# Nanobody mutations against bacterial flavodoxin

The target was a bacterial flavodoxin.

Target sequence: MMKTVIVYGSTTGNCQKAAEAIAEAIGGADLQEVSGVDFSTLDHDLIILGSSTWGVGDLQDDWEGKISELEDADFGDKKIALFGTGDQYGYSSSFVDAIGKIYNALKNKDNVVGRVDVEGFSFDSSEAVVDGKFVGLPLDYDNDEAKAEEDIASWVEKLKG

Starting nanobody, numbered sequentially along the chain: QVQLQESGGGLVQPGGSLRLSCAASGRGATLLLAGWFRQAPGKGREFVASISYTGDYTDYTDSVKGRFTISRDNAKNTMYLQMNNLKPEDTATYYCARIRASRYGITEESADHWGQGTQVTVSS

Structure prediction before any mutation:
Amino acid sequence: MMKTVIVYGSTTGNCQKAAEAIAEAIGGADLQEVSGVDFSTLDHDLIILGSSTWGVGDLQDDWEGKISELEDADFGDKKIALFGTGDQYGYSSSFVDAIGKIYNALKNKDNVVGRVDVEGFSFDSSEAVVDGKFVGLPLDYDNDEAKAEEDIASWVEKLKG
Amino acid sequence: QVQLQESGGGLVQPGGSLRLSCAASGRGATLLLAGWFRQAPGKGREFVASISYTGDYTDYTDSVKGRFTISRDNAKNTMYLQMNNLKPEDTATYYCARIRASRYGITEESADHWGQGTQVTVSS
Repeated sequence: MMKTVIVYGSTTGNCQKAAEAIAEAIGGADLQEVSGVDFSTLDHDLIILGSSTWGVGDLQDDWEGKISELEDADFGDKKIALFGTGDQYGYSSSFVDAIGKIYNALKNKDNVVGRVDVEGFSFDSSEAVVDGKFVGLPLDYDNDEAKAEEDIASWVEKLKG
Repeated sequence: QVQLQESGGGLVQPGGSLRLSCAASGRGATLLLAGWFRQAPGKGREFVASISYTGDYTDYTDSVKGRFTISRDNAKNTMYLQMNNLKPEDTATYYCARIRASRYGITEESADHWGQGTQVTVSS
């Protein structure tokens, strides 16, 4: 089992709920709020980064305060996985944009694993879609919590192997 | 909404074995963290064992370590508790539950959905 940390930023609680659900599914993962994280001290094999999306595609506030630290971080050969919470119907033109912004900030984009097909979601556009796939797992707790948790279960199994 | 149904309880002599099953069905049947609690007469529900969705992380209360084994079959949405070397103090109603992560450890307040319970009685 890969040593795992989950770093999340959440204002309304959906991203915290998602982070906790991912931690439940993996078991034994470290869980950290992004506001208190020091990226340079992470010694995990898998780093999972998650954010809610605010307004019209904006990063969550705590992530905004940490994005330059992320840009400076060098994760070496560690695996990186991304997730984001959003409302695919209510914010269909900026669905989970925050994970696209996190992806763009990474030095180690080639380390990103756990990309997700766009099929199964109903949205107009997203910054999280790169080369026809989401760079991470979109989670829409507002519209379908059961699907979000099923998607987490499938996703964590993919991350293992 | 999720439905949890226990089975496999019964009467057994000290030193015997039982295997409990918990089948999950309905919307929300994918249990990311799940486990077993038990309740003896006059007591609250106490944590027995838990298992992550991947099955790679399990936890047990001290009194059952080495005797009980939790497992799951995700294709069947079913979780199991193999109980070996049963003792009279294991007598209780056993409940399966969906557990949410807690900063304070796993207690009955950590569970948000419960089964109906199955009775395990260990007596001579």

All structures and effects described here were computational predictions, with no experimental confirmation.

## D56L and I99K

If tested, the D56L and I99K mutant would be expected to come out far behind the parent sequence. The binder's Asp56, in CDR2, had lain against target Met1 and formed a salt bridge with Lys160, which leucine cannot make. I99K put a positive charge at a CDR3 position that had only grazed target Glu24. The mutant gave no reliable complex, and the two effects could not be separated.

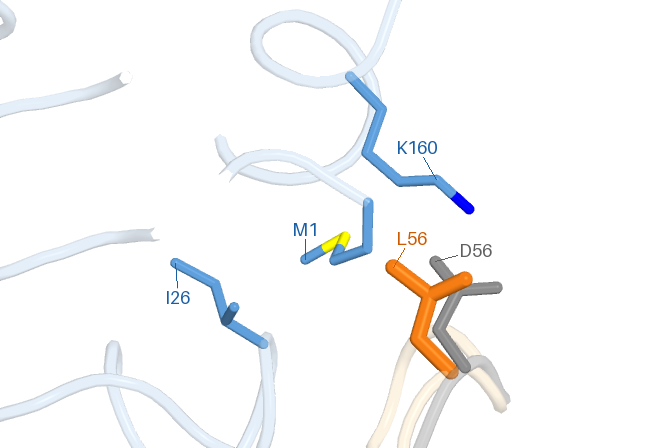
D56L laid onto the parent pose near target Met1, Ile26 and Lys160, with the old side chain gray, the new one orange and target residues blue. Each close-up shows one of several predicted models, with close polar atoms joined by dashes; the discussion ignores those that don't recur across predictions.

## T30V

For T30V, the predicted consequence was improved binding. In CDR1, threonine and valine both rested against target Glu150, so the contacts did not explain the gain. Replacing a hydroxyl with a methyl may have suited the aliphatic stem of that glutamate. T30V was carried into the parent sequence.

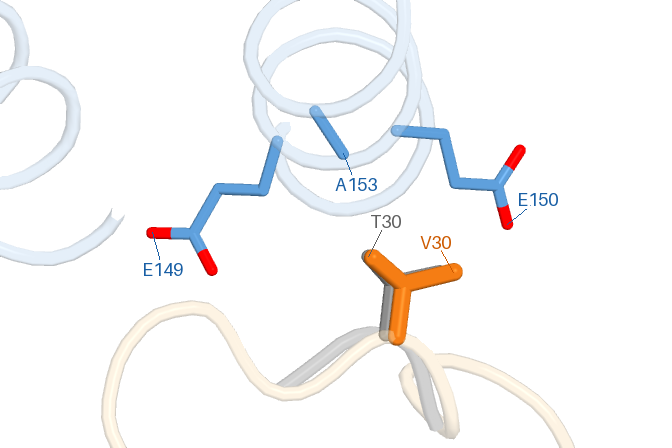
T30V beside target Glu149, Glu150 and Ala153.

## L33Y

L33Y was flagged for a possible large loss of affinity. The binder's Leu33, in CDR1, had leaned on Glu24 in a target helix. With tyrosine there, no dependable binding arrangement emerged, perhaps because the longer, rigid ring could not fit the same space.

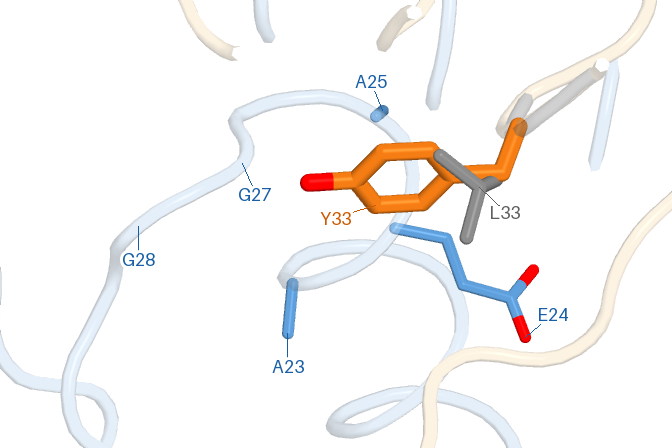
L33Y laid onto the parent pose near target Ala23, Glu24, Ala25, Gly27 and Gly28.

## R27W

Within the binder, R27W sharply decreased predicted affinity. Its CDR1 Arg27 had formed a salt bridge with Asp144 in a target loop and lain against Ala146 in the adjoining helix. Tryptophan offered nonpolar surface but no charge to pair with the aspartate, and the mutant's placement became uncertain.

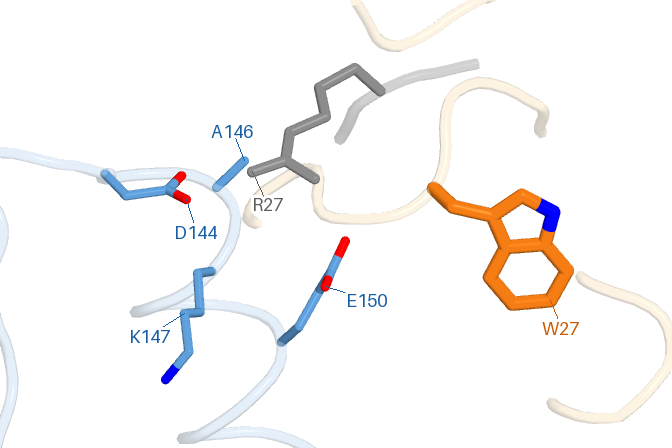
R27W superimposed on the parent pose near target Asp144, Ala146, Lys147 and Glu150.

## R27P

Here R27P greatly lowered modelled binding, again leaving no trustworthy complex. Proline removed the charge and reach that had served target Asp144, and may also have constrained CDR1. Similar outcomes from such different side chains suggested that losing the arginine was the shared cause.

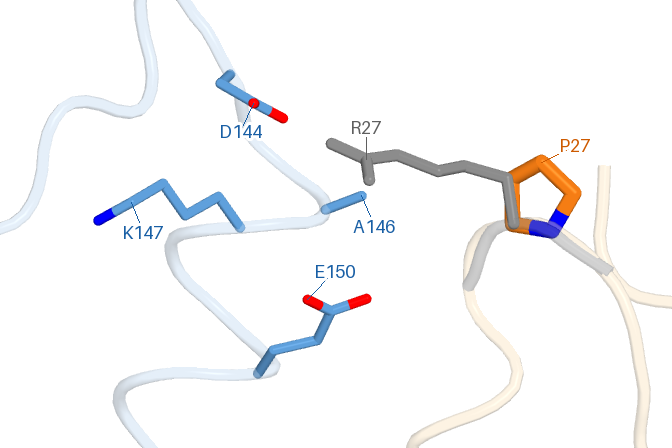
R27P superimposed on the parent pose near target Asp144, Ala146, Lys147 and Glu150.

## L32V

An L32V mutant would be expected to fall far behind the parent sequence. The binder's Leu32, in CDR1, had spanned two target helices, meeting Ala21, Glu24 and Ala25 on one and Glu149, Ile152 and Ala153 on the other. Valine is shorter and branches next to the backbone, so it probably filled this largely nonpolar groove poorly. No well-defined complex was obtained.

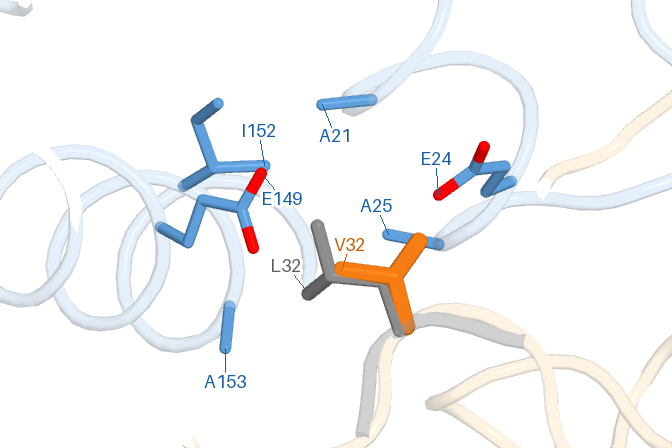
L32V laid onto the parent pose among target Ala21, Glu24, Ala25, Glu149, Ile152 and Ala153.

## L33I and Y57G

With L33I and Y57G together, predicted binding worsened. The binder's Ile33 still met target Glu24. In CDR2, Tyr57 had covered the target's Gly27 and Gly28 loop, whereas glycine only brushed Ile26 and Gly27. The binder's Arg100 also lost its salt bridge to Glu24. Either mutation could have contributed, and neither was kept.

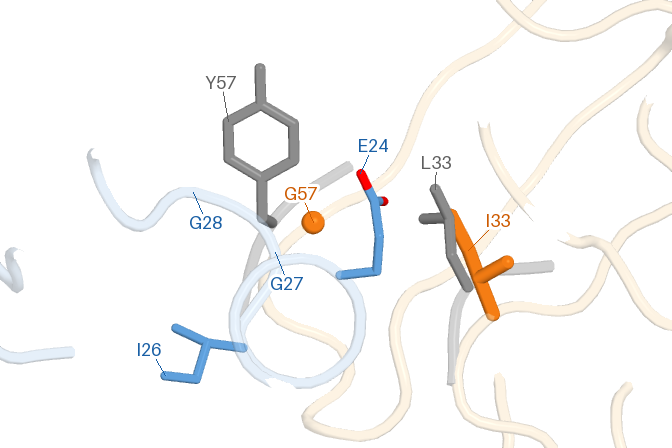
Y57G and L33I near target Glu24, Ile26, Gly27 and Gly28.

## L32I

L32I drew a flag for a possible steep drop in affinity. Isoleucine preserved leucine's size and hydrophobicity, yet the binder could no longer be placed reliably. Like valine, it branches at the beta carbon, which suggested that the groove around target Ala25 and Ile152 needed leucine's particular shape.

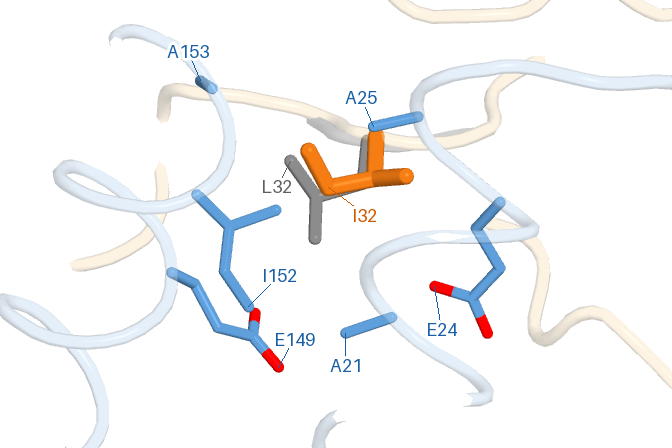
L32I laid onto the parent pose among target Ala21, Glu24, Ala25, Glu149, Ile152 and Ala153.

## A101F

In CDR3, A101F decreased the binder's computed affinity. Ala101 had sat against target Glu24 and hydrogen bonded to it through its backbone, while phenylalanine made only glancing contact. The binder's Ser102 gained backbone and side-chain hydrogen bonds to Glu24, but its Arg100 lost the salt bridge to that residue. The bulky ring apparently shifted the loop, and the new bonds did not compensate.

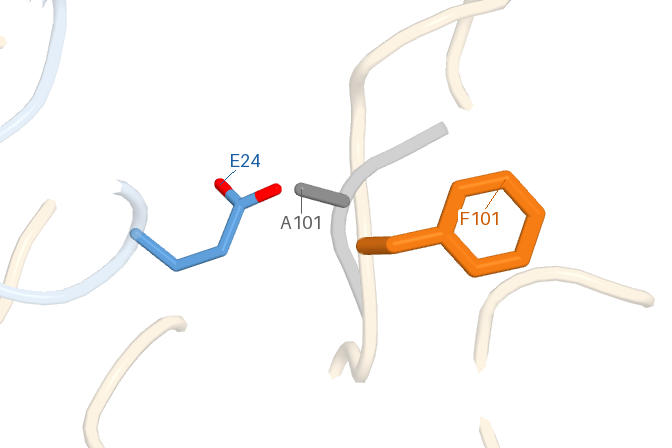
A101F beside target Glu24.

## R27E and Y53S

Here R27E and Y53S lowered predicted binding severely. Glutamate put a like charge where the binder's Arg27 had paired with target Asp144. Serine removed the CDR2 ring that had rested on target Ala25, Ala153 and Glu157, at a position whose backbone also bonded to that of Ala25. No credible complex remained, and either mutation might have been responsible.

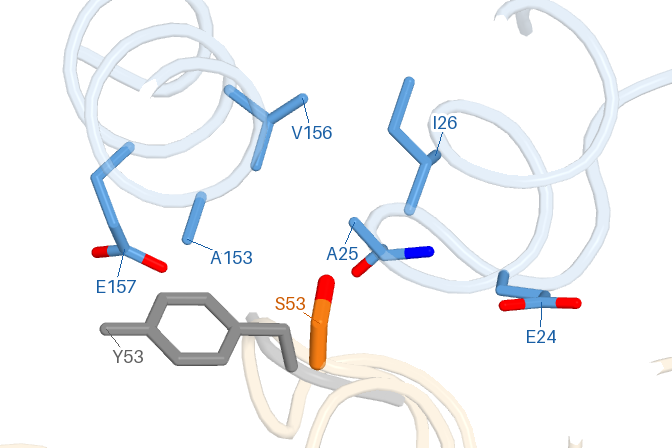
Y53S laid onto the parent pose near target Glu24, Ala25, Ile26, Ala153, Val156 and Glu157.

## R27I and L33A

If tested, R27I with L33A would be expected to trail the parent sequence by a wide margin. Isoleucine could not replace the salt bridge to target Asp144, and alanine removed most of the side chain that had met target Glu24. The binding arrangement was unresolved. This agreed with the earlier Arg27 mutants, so it revealed little about L33A alone.

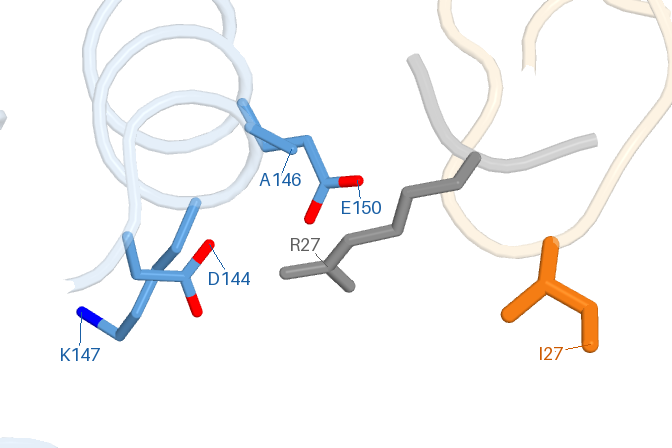
R27I superimposed on the parent pose near target Asp144, Ala146, Lys147 and Glu150.

## Y53R and R100T

The modelled consequence of Y53R with R100T was much worse binding. Arginine at binder position 53 might have reached target Glu157, but it gave up the aromatic face over Ala25 and Ala153. Threonine could not reproduce the salt bridges from CDR3 Arg100 to target Glu24 and Glu149. With no reliable complex and both mutations present, the loss could not be apportioned.

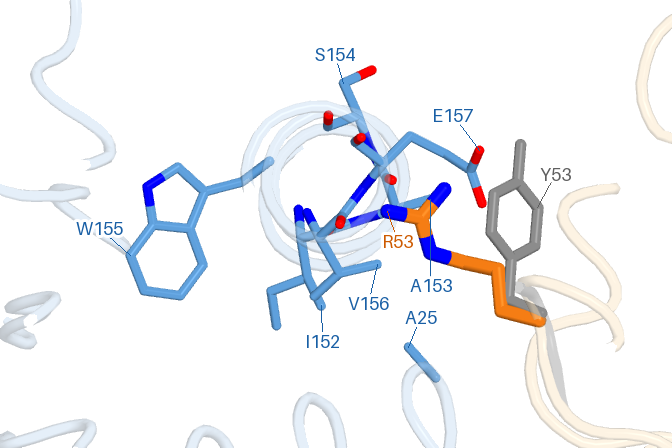
Y53R laid onto the parent pose near target Ala25, Ile152, Ala153, Ser154, Trp155, Val156 and Glu157.

## S52P

S52P was flagged for a possible affinity gain. The binder's Ser52, in CDR2, had hydrogen bonded to the backbone of target Ile26. Proline gave up that bond and instead nestled against Ile26 and Gly27, where the helix ran into a loop. Nonpolar contact, perhaps helped by a stiffer CDR2, seemed to outweigh the lost bond. S52P joined T30V in the parent sequence.

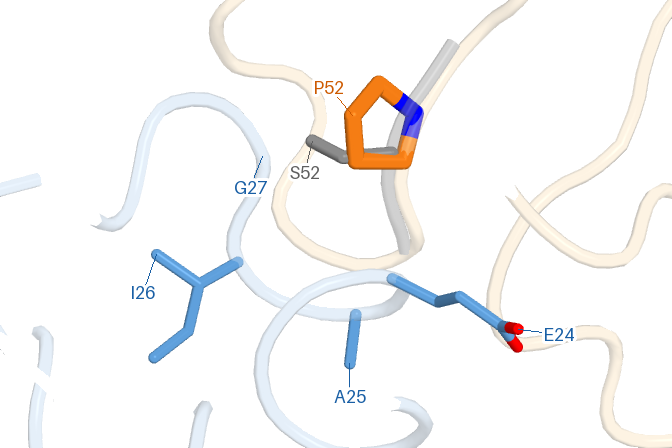
S52P beside target Glu24, Ala25, Ile26 and Gly27.

## S102T and S110D

Within CDR3, S102T and S110D together increased predicted affinity. Neither serine had held a steady contact with the target. Thr102 now touched target Glu20 and, on a strand, Leu31, plausibly helped by its extra methyl group, while Asp110 made no lasting contact. The new packing pointed toward S102T, but no mutant separated it from an indirect effect of S110D. Both were carried forward.

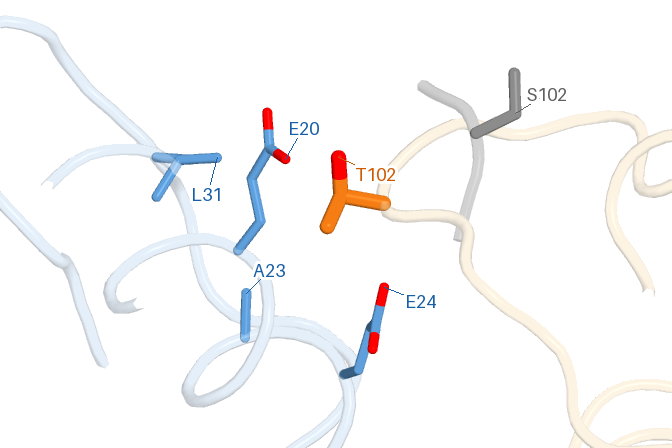
S102T near target Glu20, Ala23, Glu24 and Leu31, with the old binder laid onto the new pose.

## L33I

Here L33I, made alone in the updated parent sequence, lowered computed binding. Isoleucine kept the contact with target Glu24, and the binder's Leu32 and Arg100 gained packing against that residue. However, Leu32 lost touch with target Ile152 and Ala153, and the binder's Pro52 with Ile26. The altered branching seemed to draw the neighboring leucine out of its groove, so Leu33 was retained.

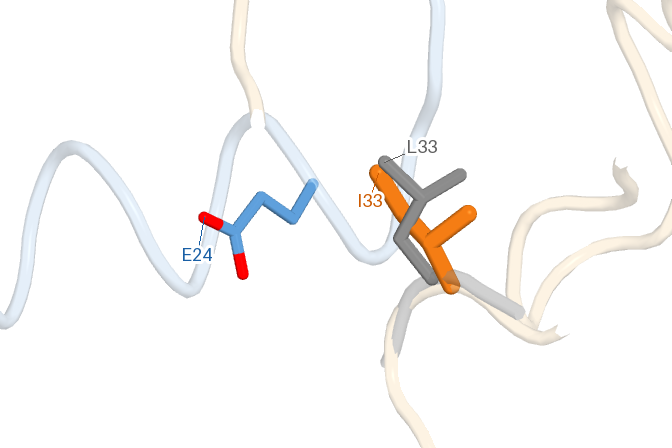
L33I beside target Glu24.

## The final design

The best design combined T30V, S52P, S102T and S110D. It had a confidently modelled interface and was predicted to bind far better than the starting nanobody.

Final sequence: QVQLQESGGGLVQPGGSLRLSCAASGRGAVLLLAGWFRQAPGKGREFVASIPYTGDYTDYTDSVKGRFTISRDNAKNTMYLQMNNLKPEDTATYYCARIRATRYGITEEDADHWGQGTQVTVSS

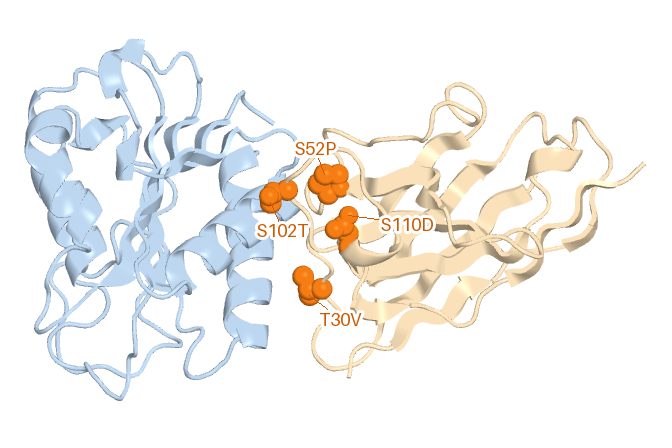
The whole final complex, with the target pale blue, the binder pale orange and the side chains that differ from the start as orange spheres.

## What the predictions favored against this target

The predictions favored a close nonpolar fit between two target helices, flanked by complementary charges. Binder position 32 needed leucine in the groove lined by target Ala21, Ala25, Ile152 and Ala153. Leucine was also preferred at position 33, against target Glu24. Position 27 favored arginine opposite target Asp144, as every mutant lacking it fared far worse.

The binder's Arg100 paired with target Glu24 and Glu149, and its Asp56 with Lys160. Its Tyr53 and Tyr57 covered flat patches at target Ala25 and Ala153 and at Gly27 and Gly28, respectively. These residues appeared worth preserving, although each was changed only alongside another mutation. The binder's Thr54, never varied, hydrogen bonded to the target backbone at Ala25 and Ile26.

Predicted gains came from modest additions of nonpolar surface in the binder: valine at 30, proline at 52 and possibly threonine at 102, which was seen only with Asp110. The changes to avoid were removing salt bridges, introducing beta branching at 32 or 33, and placing aromatic rings at 33 or 101, beside target Glu24.